# Fitting a minibinder helix to a Cytophagales hydrolase

A serine in a Gly-His-Ser-Leu-Gly motif, the usual nucleophile signature of its family, marked the binding site on this alpha/beta fold hydrolase from Cytophagales. The binder was a 63-residue miniprotein. All structures and binding effects described here were inferred by computation, not observed.

Target sequence: MKHTILFIHSAGSQEGEHEGSNDLLRHLRAGLGADVTLLAPRMPSPDSPTYASWKQALDALVPTLPGEVVLMGHSLGGSVLLKYLSEEAFAPRIAGMVLIAMPYWGMDDWEVDEYLLRKDFPTGLPVIRPLYLYHSEDDDVVSFEHVHYYAGKLPAATVRTPVGMGHVFAKPCPALVGDVRSLL

Starting binder: MKLSAEEHFFLRLKARRFAKEFRREHGREPTEEDIREFVRELYGEEPDEDVVEDMAEALEAAR

Predicted starting complex, target first:
């Protein structure tokens, strides 16, 4: 059976080995195998994204998706995807979602209006079950406490805290591959 | 310290808020040393010159 995953990159270069989300994607593709379709679209201006331009890219992409998808997002890509789903119509059914190392915009030194979620954002989301929130305790870009803010807002989500993955999840994470496979 | 492209992006976003609040509190633009202190507080270490230059460019572009 072929399953489609839509993966939204972190900010930053999408071209080079060891850049952005590329190591994470490489390990995911290796663990999932060639019969899984993993779409990781090029996002506009990845070194200086805006929510508006990434929303426009998603608006153009969504009509091309199959009727059911698995959603994944890494860092900025995760928070943009979550904001998009909370504010916009999303026609495909969502078999499950995995969000990795997401900043919680509006807390502490992350108070940036452009990326804020509305205070009641969970009420705008479609039903997403299962929802996995991945965060490594040693993340030195988006501190580990950010996942607790999300868990408080999303009590039905499953929190996964693999050890030693950092922000970029650059080495294999068997728990992540296992959870993703369970959605396909 | 070396920052990834995403870290540079996040820093530029945070720097704009820092400068706005700094100007409100002090009535002047942040200097290079004010920028370095801000980065030290965020990351716990001295920034490389490319980080300081990136911030300074972002602040100038936002004026």
């Amino acid at each position: 059976m072929k399953h489609t995953i839509l993966f939204i990159h972190s900010a930053g270069s999408q071209e080079g080995e060891h850049e952005g989300s590329n190591d994470l994607l490489r390990h995911l593709r290796a663990g999932l195998g060639a019969d899984v379709t993993l779409l990781a679209p090029r996002m506009p201006s990845p070194d200086s994204p805006t929510y508006a331009s990434w929303k426009q890219a998603l608006d153009a992409l969504v009509p091309t998706l199959p009727g059911e998808v698995v959603l994944m997002g890494h860092s900025l890509g995760g928070s943009v995807l979550l904001k998009y789903l909370s504010e916009e119509a999303f026609a495909p059914r969502i078999a499950g979602m995995v969000l990795i190392a997401m900043p919680y915009w509006g807390m502490d030194d992350w108070e940036v209006d452009e990326y804020l979620l509305r205070k009641d954002f969970p009420t705008g989301l479609p039903v997403i079950r299962p929802l996995y929130l991945y965060h490594s305790e040693d993340d030195d870009v988006v501190s580990f406490e950010h996942v607790h803010y999300y868990a408080g807002k999303l009590p039905a989500a499953t929190v996964r805290t693999p050890v030693g993955m950092g922000h970029v999840f650059a080495k294999p994470c068997p728990a992540l591959v296992g959870d993703v496979r369970s959605l396909l | 310290m070396k920052l990834s492209a995403e870290e540079h992006f996040f820093l530029r976003l945070k720097a704009r808020r820092f400068a706005k609040e700094f100007r409100r509190e002090h009535g002047r633009e942040p200097t290079e040393e004010d920028i370095r202190e801000f980065v030290r507080e965020l990351y716990g270490e001295e920034p490389d010159e490319d980080v300081v230059e990136d911030m300074a460019e972002a602040l100038e572009a936002a004026r």

The binder's first helix supplied nearly the whole interface and held every mutated position except Met1. Its Glu6 reached that serine, the target's Ser75, while Phe9, Phe10 and Leu13 met a largely nonpolar surface, and Lys14 and Arg17 faced an acidic loop. Each round was compared with the current lead, initially the starting binder.

## Round 1

A5S with E6L was predicted to be deleterious. Ala5 had rested against the target's Gly12, and Glu6 had hydrogen-bonded to target Ser75, His167 and the backbone of Ala11 and Leu76. Leucine cannot make those bonds, but the variant could not be placed reliably, leaving the cause uncertain.

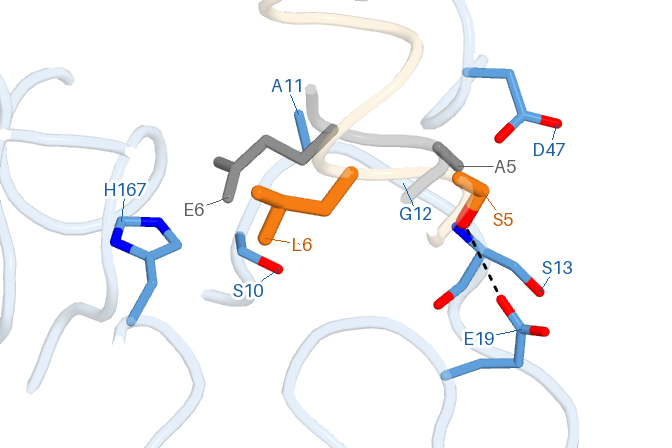
E6L and A5S near target Ala11, Gly12 and His167, with old side chains gray, new ones orange and target residues blue. These views use one predicted model apiece and draw its polar contacts as dashes; the text goes by what most predictions agree on, which may be fewer bonds.

## Round 2

E6S, L13W and K14Y together ranked far lower. The set shortened the side chain reaching target Ser75, added bulk where Leu13 met target Trp105, Val112 and Tyr115, and removed the charge that paired Lys14 with target Asp109. No dependable binding geometry emerged.

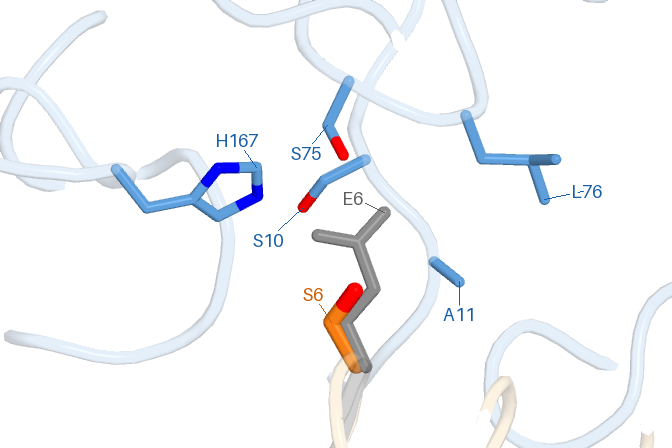
E6S, laid onto the earlier pose, beside target Ser75, Leu76 and His167.

## Round 3

With E6L and R16L, the binder was much less likely to bind, by the model. Arg16 had held no steady target contact, whereas Glu6 had a network of hydrogen bonds to give up. The variant's placement was too uncertain to show which mutation mattered.

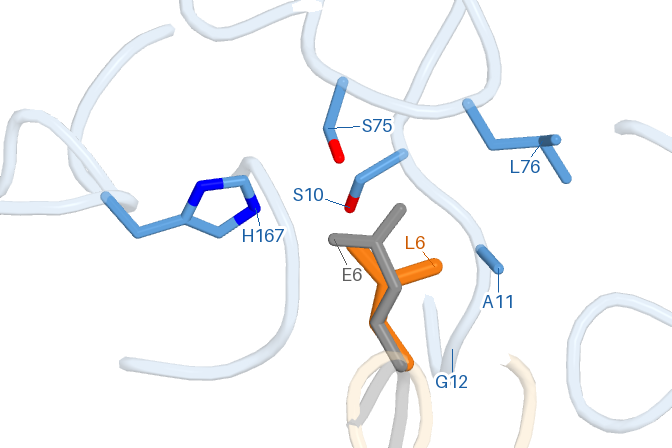
E6L, laid onto the earlier pose, near target Ala11, Ser75 and His167.

## Round 4

The predicted effect of F10V, K14Y and R17H was strongly negative. Phe10 had touched target Leu76, Trp105, Trp110 and Val141, a span that valine would struggle to cover. The other mutations replaced the salt-bridge partners of target Asp109 and Glu111, and the complex became poorly defined.

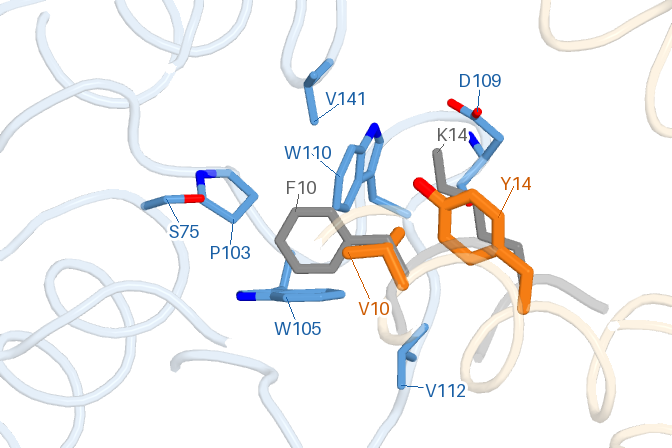
F10V and K14Y, laid onto the earlier pose, among target Trp105, Asp109, Trp110 and Val141.

## Round 5

M1E, E7Q and L13A were computed to be highly unfavorable. Met1, in a loop, had no lasting target contact. Gln7 removed a negative charge near target Asp140, while Ala13 trimmed the side chain lying against target Trp105, Val112 and Tyr115. Any relief of repulsion apparently fell short, and no reliable pose resulted.

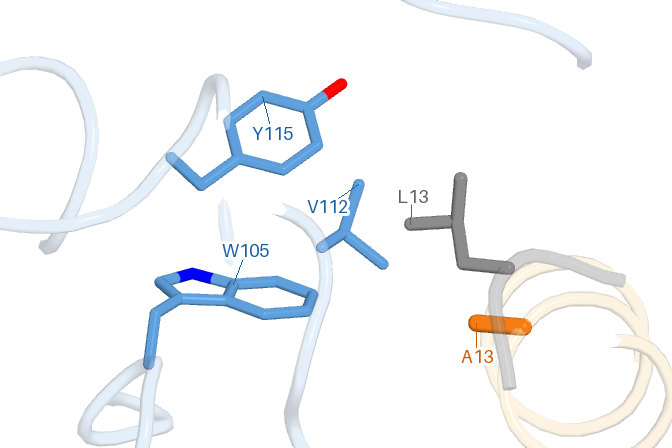
L13A beside target Trp105, Val112 and Tyr115.

## Round 6

E6D with R12H ranked far below the current lead. Aspartate keeps the charge of Glu6 but may not reach as far toward target Ser75 and His167. Histidine likewise shortened Arg12, which had hydrogen-bonded to the backbone of target Asp47. The model could not settle on a pose.

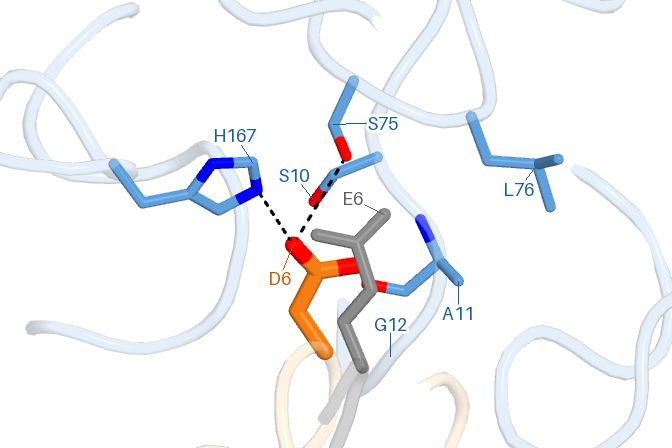
E6D near target Ala11, Ser75 and His167.

## Round 7

E7D and R17L were predicted to be strongly deleterious. Asp7 retained the like charge near target Asp140, and Leu17 could not reproduce the salt bridge from Arg17 to target Glu111. That loss was a plausible cause, although the variant's position remained unresolved.

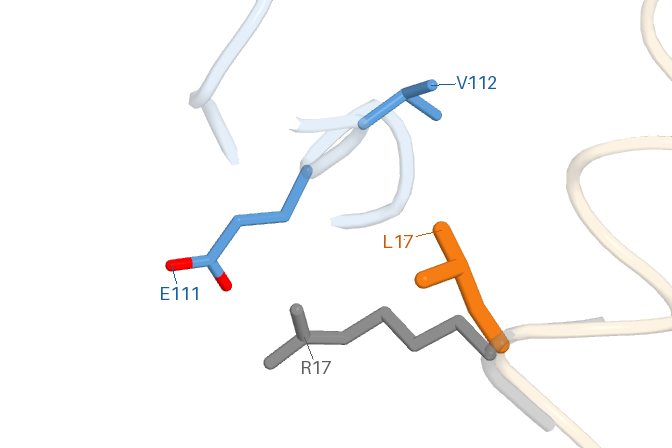
R17L, laid onto the earlier pose, beside target Glu111 and Val112.

## Round 8

A5S with L13G ranked far higher and became the current lead. Ser5 kept the contact with target Gly12 and added hydrogen bonds to target Asp47 and the backbone of Ser13. Gly13 gave up leucine's nonpolar contacts but formed a backbone-to-backbone hydrogen bond with target Glu111.

Elsewhere, Phe9 gained contact with target Trp105, Phe10 made a backbone hydrogen bond to target Trp110, and Lys20 formed a salt bridge with target Glu111. Removing the side chain at position 13 probably let the helix and this loop draw closer, though neither mutation was tested alone.

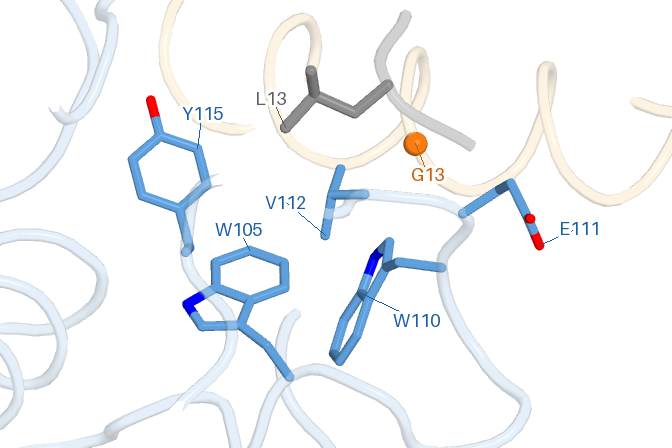
L13G among target Trp105, Trp110, Glu111, Val112 and Tyr115.

## Round 9

F9Y, F10Q and R16H left the binder far less likely to bind, by the model. Phe9 had sat among target Ala11, Pro49, Leu76, Trp105 and Tyr115, and Phe10 among target Pro103, Trp105, Trp110, Val141 and Val142. Added polar groups may have suited these surfaces poorly. Arg16, now against target Glu111, changed too, and no trustworthy pose was found.

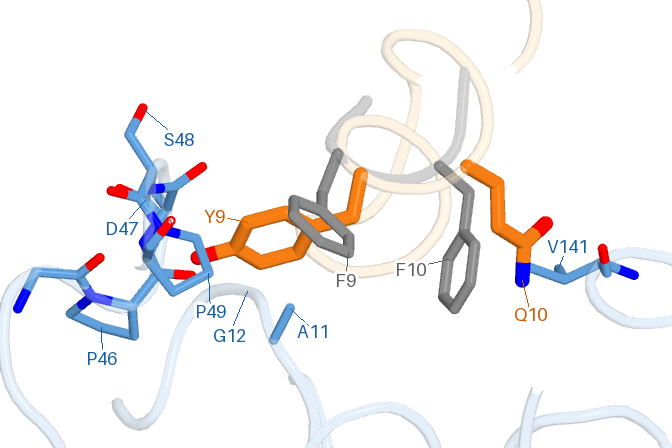
F9Y and F10Q, laid onto the earlier pose, with target Ala11, Pro49 and Val141.

## Round 10

F10L, G13L and R17K had a large negative predicted effect. Of the five target residues around Phe10, Leu10 kept only Trp110. Leu13 touched target Trp105 and Val112 but lost the backbone bond to Glu111, and Lys17 only grazed the acidic loop where arginine had formed a salt bridge. The Ser5 bond to target Asp47 and the Phe9 contact with target Trp105 also vanished, suggesting that the helix sat less snugly.

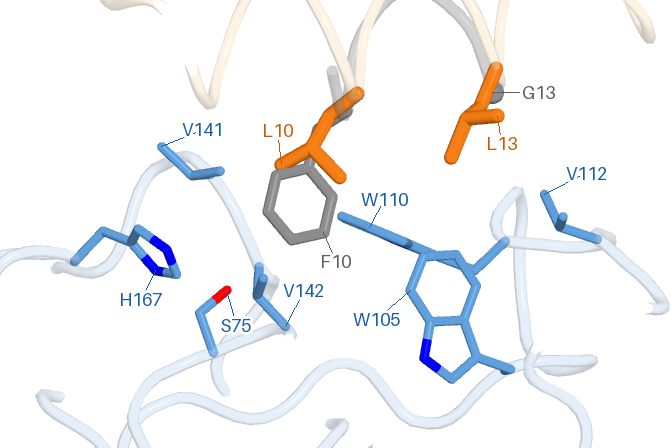
F10L and G13L near target Trp105, Trp110, Val112 and Val141.

## Round 11

F9K, R16L and R17E were computed to be very unfavorable. Lys9 put a charge where phenylalanine had met nonpolar target residues. Leu16 and Glu17 removed two positive charges beside target Glu111, the latter substituting a like charge. These were plausible liabilities, but no firm pose was available to confirm them.

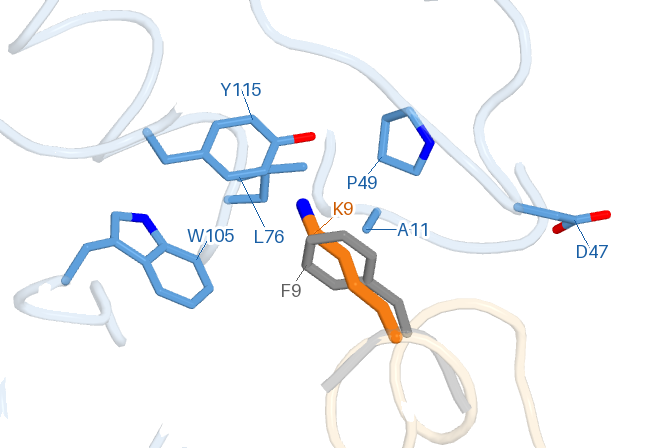
F9K, laid onto the earlier pose, among target Pro49, Leu76, Trp105 and Tyr115.

## Round 12

A variant carrying E6K, F10Y and G13S ranked much lower. It reversed the charge beside target Ser75 and His167, added a hydroxyl to the ring in the nonpolar pocket, and placed a side chain where Gly13 had approached target Glu111. Its binding geometry was indeterminate.

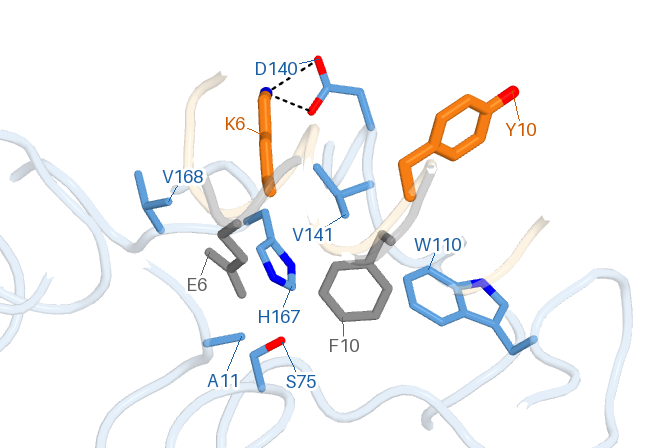
E6K and F10Y near target Ser75, Trp110, Val141 and His167.

## Round 13

S5H, E6P and R16E were predicted to be severely deleterious. The binder adopted a different pose. His5 and Pro6 left the region of target Gly12 and Ser75 for Asp109 and Trp110, with Pro6 also touching Trp105 and Val112. Glu16 moved from target Glu111 to the backbone of target Ser13, near the like-charged Glu19. The new contacts apparently did not compensate for the old arrangement.

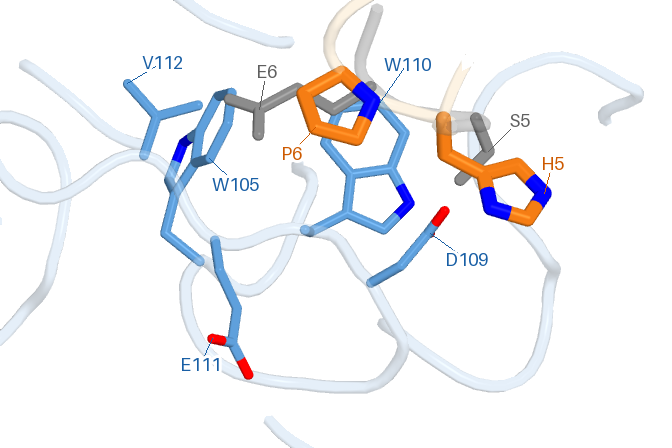
E6P and S5H, with the old binder laid onto the new pose, beside target Trp105, Asp109 and Trp110.

## Round 14

The predicted effect of E6L, A15V and R16L was positive, and this variant became the current lead. Leu6 gave up the hydrogen bonds to target Ser75 and His167 but nestled against Ala11 and His167. Leu16 lay against target Glu111, as arginine had, and position 15 remained without a steady contact.

E6L and R16L had ranked far lower in round 3, so Ser5, Gly13 or Val15 must have altered their predicted effect. Perhaps, with the helix held by new hydrogen bonds, a nonpolar group was easier to bury at position 6 than a carboxylate. The contacts alone did not explain the gain.

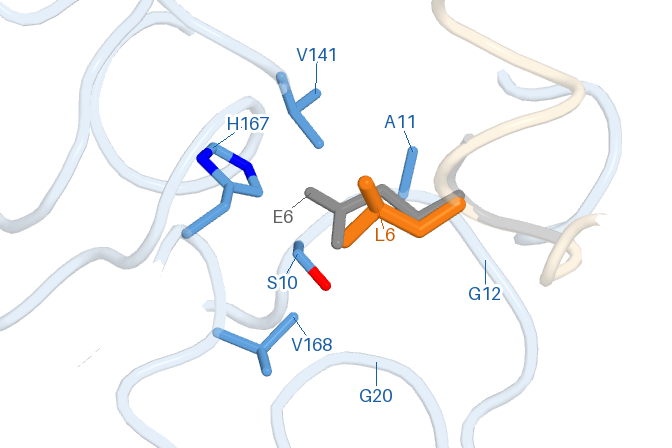
E6L near target Ala11, Gly12 and His167.

## Round 15

L6F, G13A and K14R made binding much less likely, by the model. Phe6 added bulk beside target Ala11 and His167, Ala13 added a methyl group at the close approach to target Glu111, and Arg14 enlarged the residue touching target Trp110. Crowding was a reasonable suspect, though the variant could not be confidently positioned.

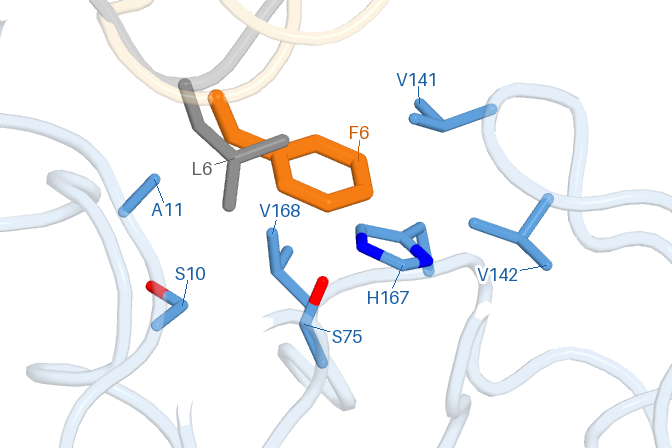
L6F, laid onto the earlier pose, near target Ala11, Ser75 and His167.

## Round 16

E7L with F9N ranked far lower. Glu7 had only brushed target Val141, whereas Phe9 had spanned the surface from target Pro49 to Trp105 and Tyr115. The small, polar asparagine therefore seemed the likelier cause, but the pose was undefined and the mutations were not separated.

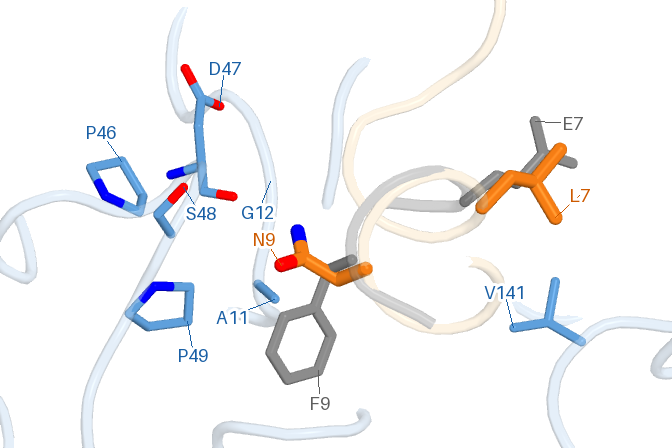
F9N and E7L, laid onto the earlier pose, with target Ala11, Pro49 and Val141.

## Round 17

L6A, F9L and R17F were computed to be strongly unfavorable. The first two shrank the side chains flanking target Ala11, and the third removed a salt bridge to target Glu111. All three new residues were nonpolar, yet no convincing complex formed, suggesting that hydrophobicity could not substitute for shape and charge.

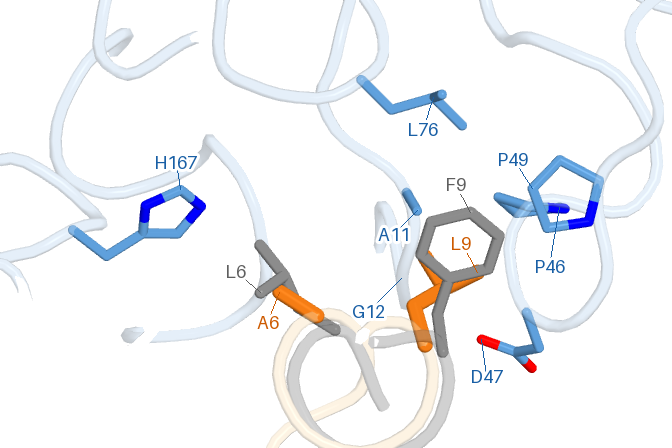
L6A and F9L, laid onto the earlier pose, near target Ala11, Pro49, Leu76 and His167.

## Round 18

S5N and R17Y had a sharply negative predicted effect. Asparagine can hydrogen-bond, but may have been too large for the place of Ser5 between target Gly12, Ser13 and Asp47. Tyrosine offered no positive charge to target Glu111. The pose again remained uncertain.

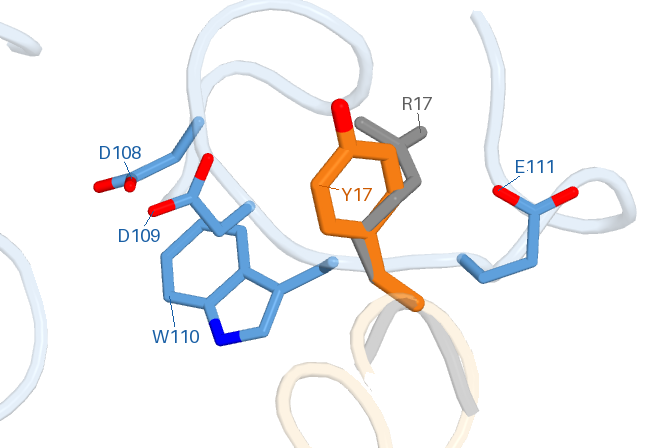
R17Y, laid onto the earlier pose, beside target Asp108, Asp109, Trp110 and Glu111.

## What the predictions favored

The best design came from round 14 and carried A5S, E6L, L13G, A15V and R16L. It ranked far above the starting binder, with a confidently predicted interface.

Final binder: MKLSSLEHFFLRGKVLRFAKEFRREHGREPTEEDIREFVRELYGEEPDEDVVEDMAEALEAAR

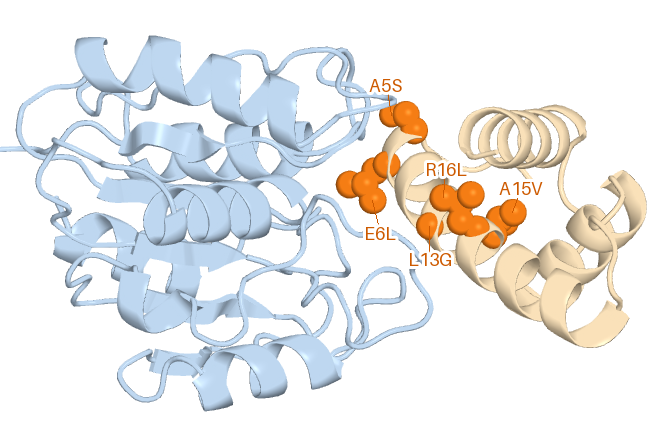
The final complex, with the target pale blue, the binder pale orange and side chains that differ from the start as orange spheres.

The predictions favored one closely seated helix, with Phe9 and Phe10 covering the nonpolar surface around target Trp105. Position 13 was best as glycine, its backbone bonded to target Glu111, and position 5 as a small serine bonding to target Ser13 and Asp47. Leucine suited position 6, against target Ala11 and His167, but only in the company of Ser5, Gly13, Val15 and Leu16.

Around this core, the binder's Arg12 bonded to the backbone of target Asp47, and Lys14 rested on target Trp110. Arg17 and Lys20 supplied positive charge to target Glu111, with Leu16 alongside.

Because mutations always came in groups, the cautions applied to combinations. The predictions disfavored variants with smaller or more polar residues at positions 9 and 10, a side chain restored at 13, a larger residue at 5, or any tested replacement for Arg17, even lysine.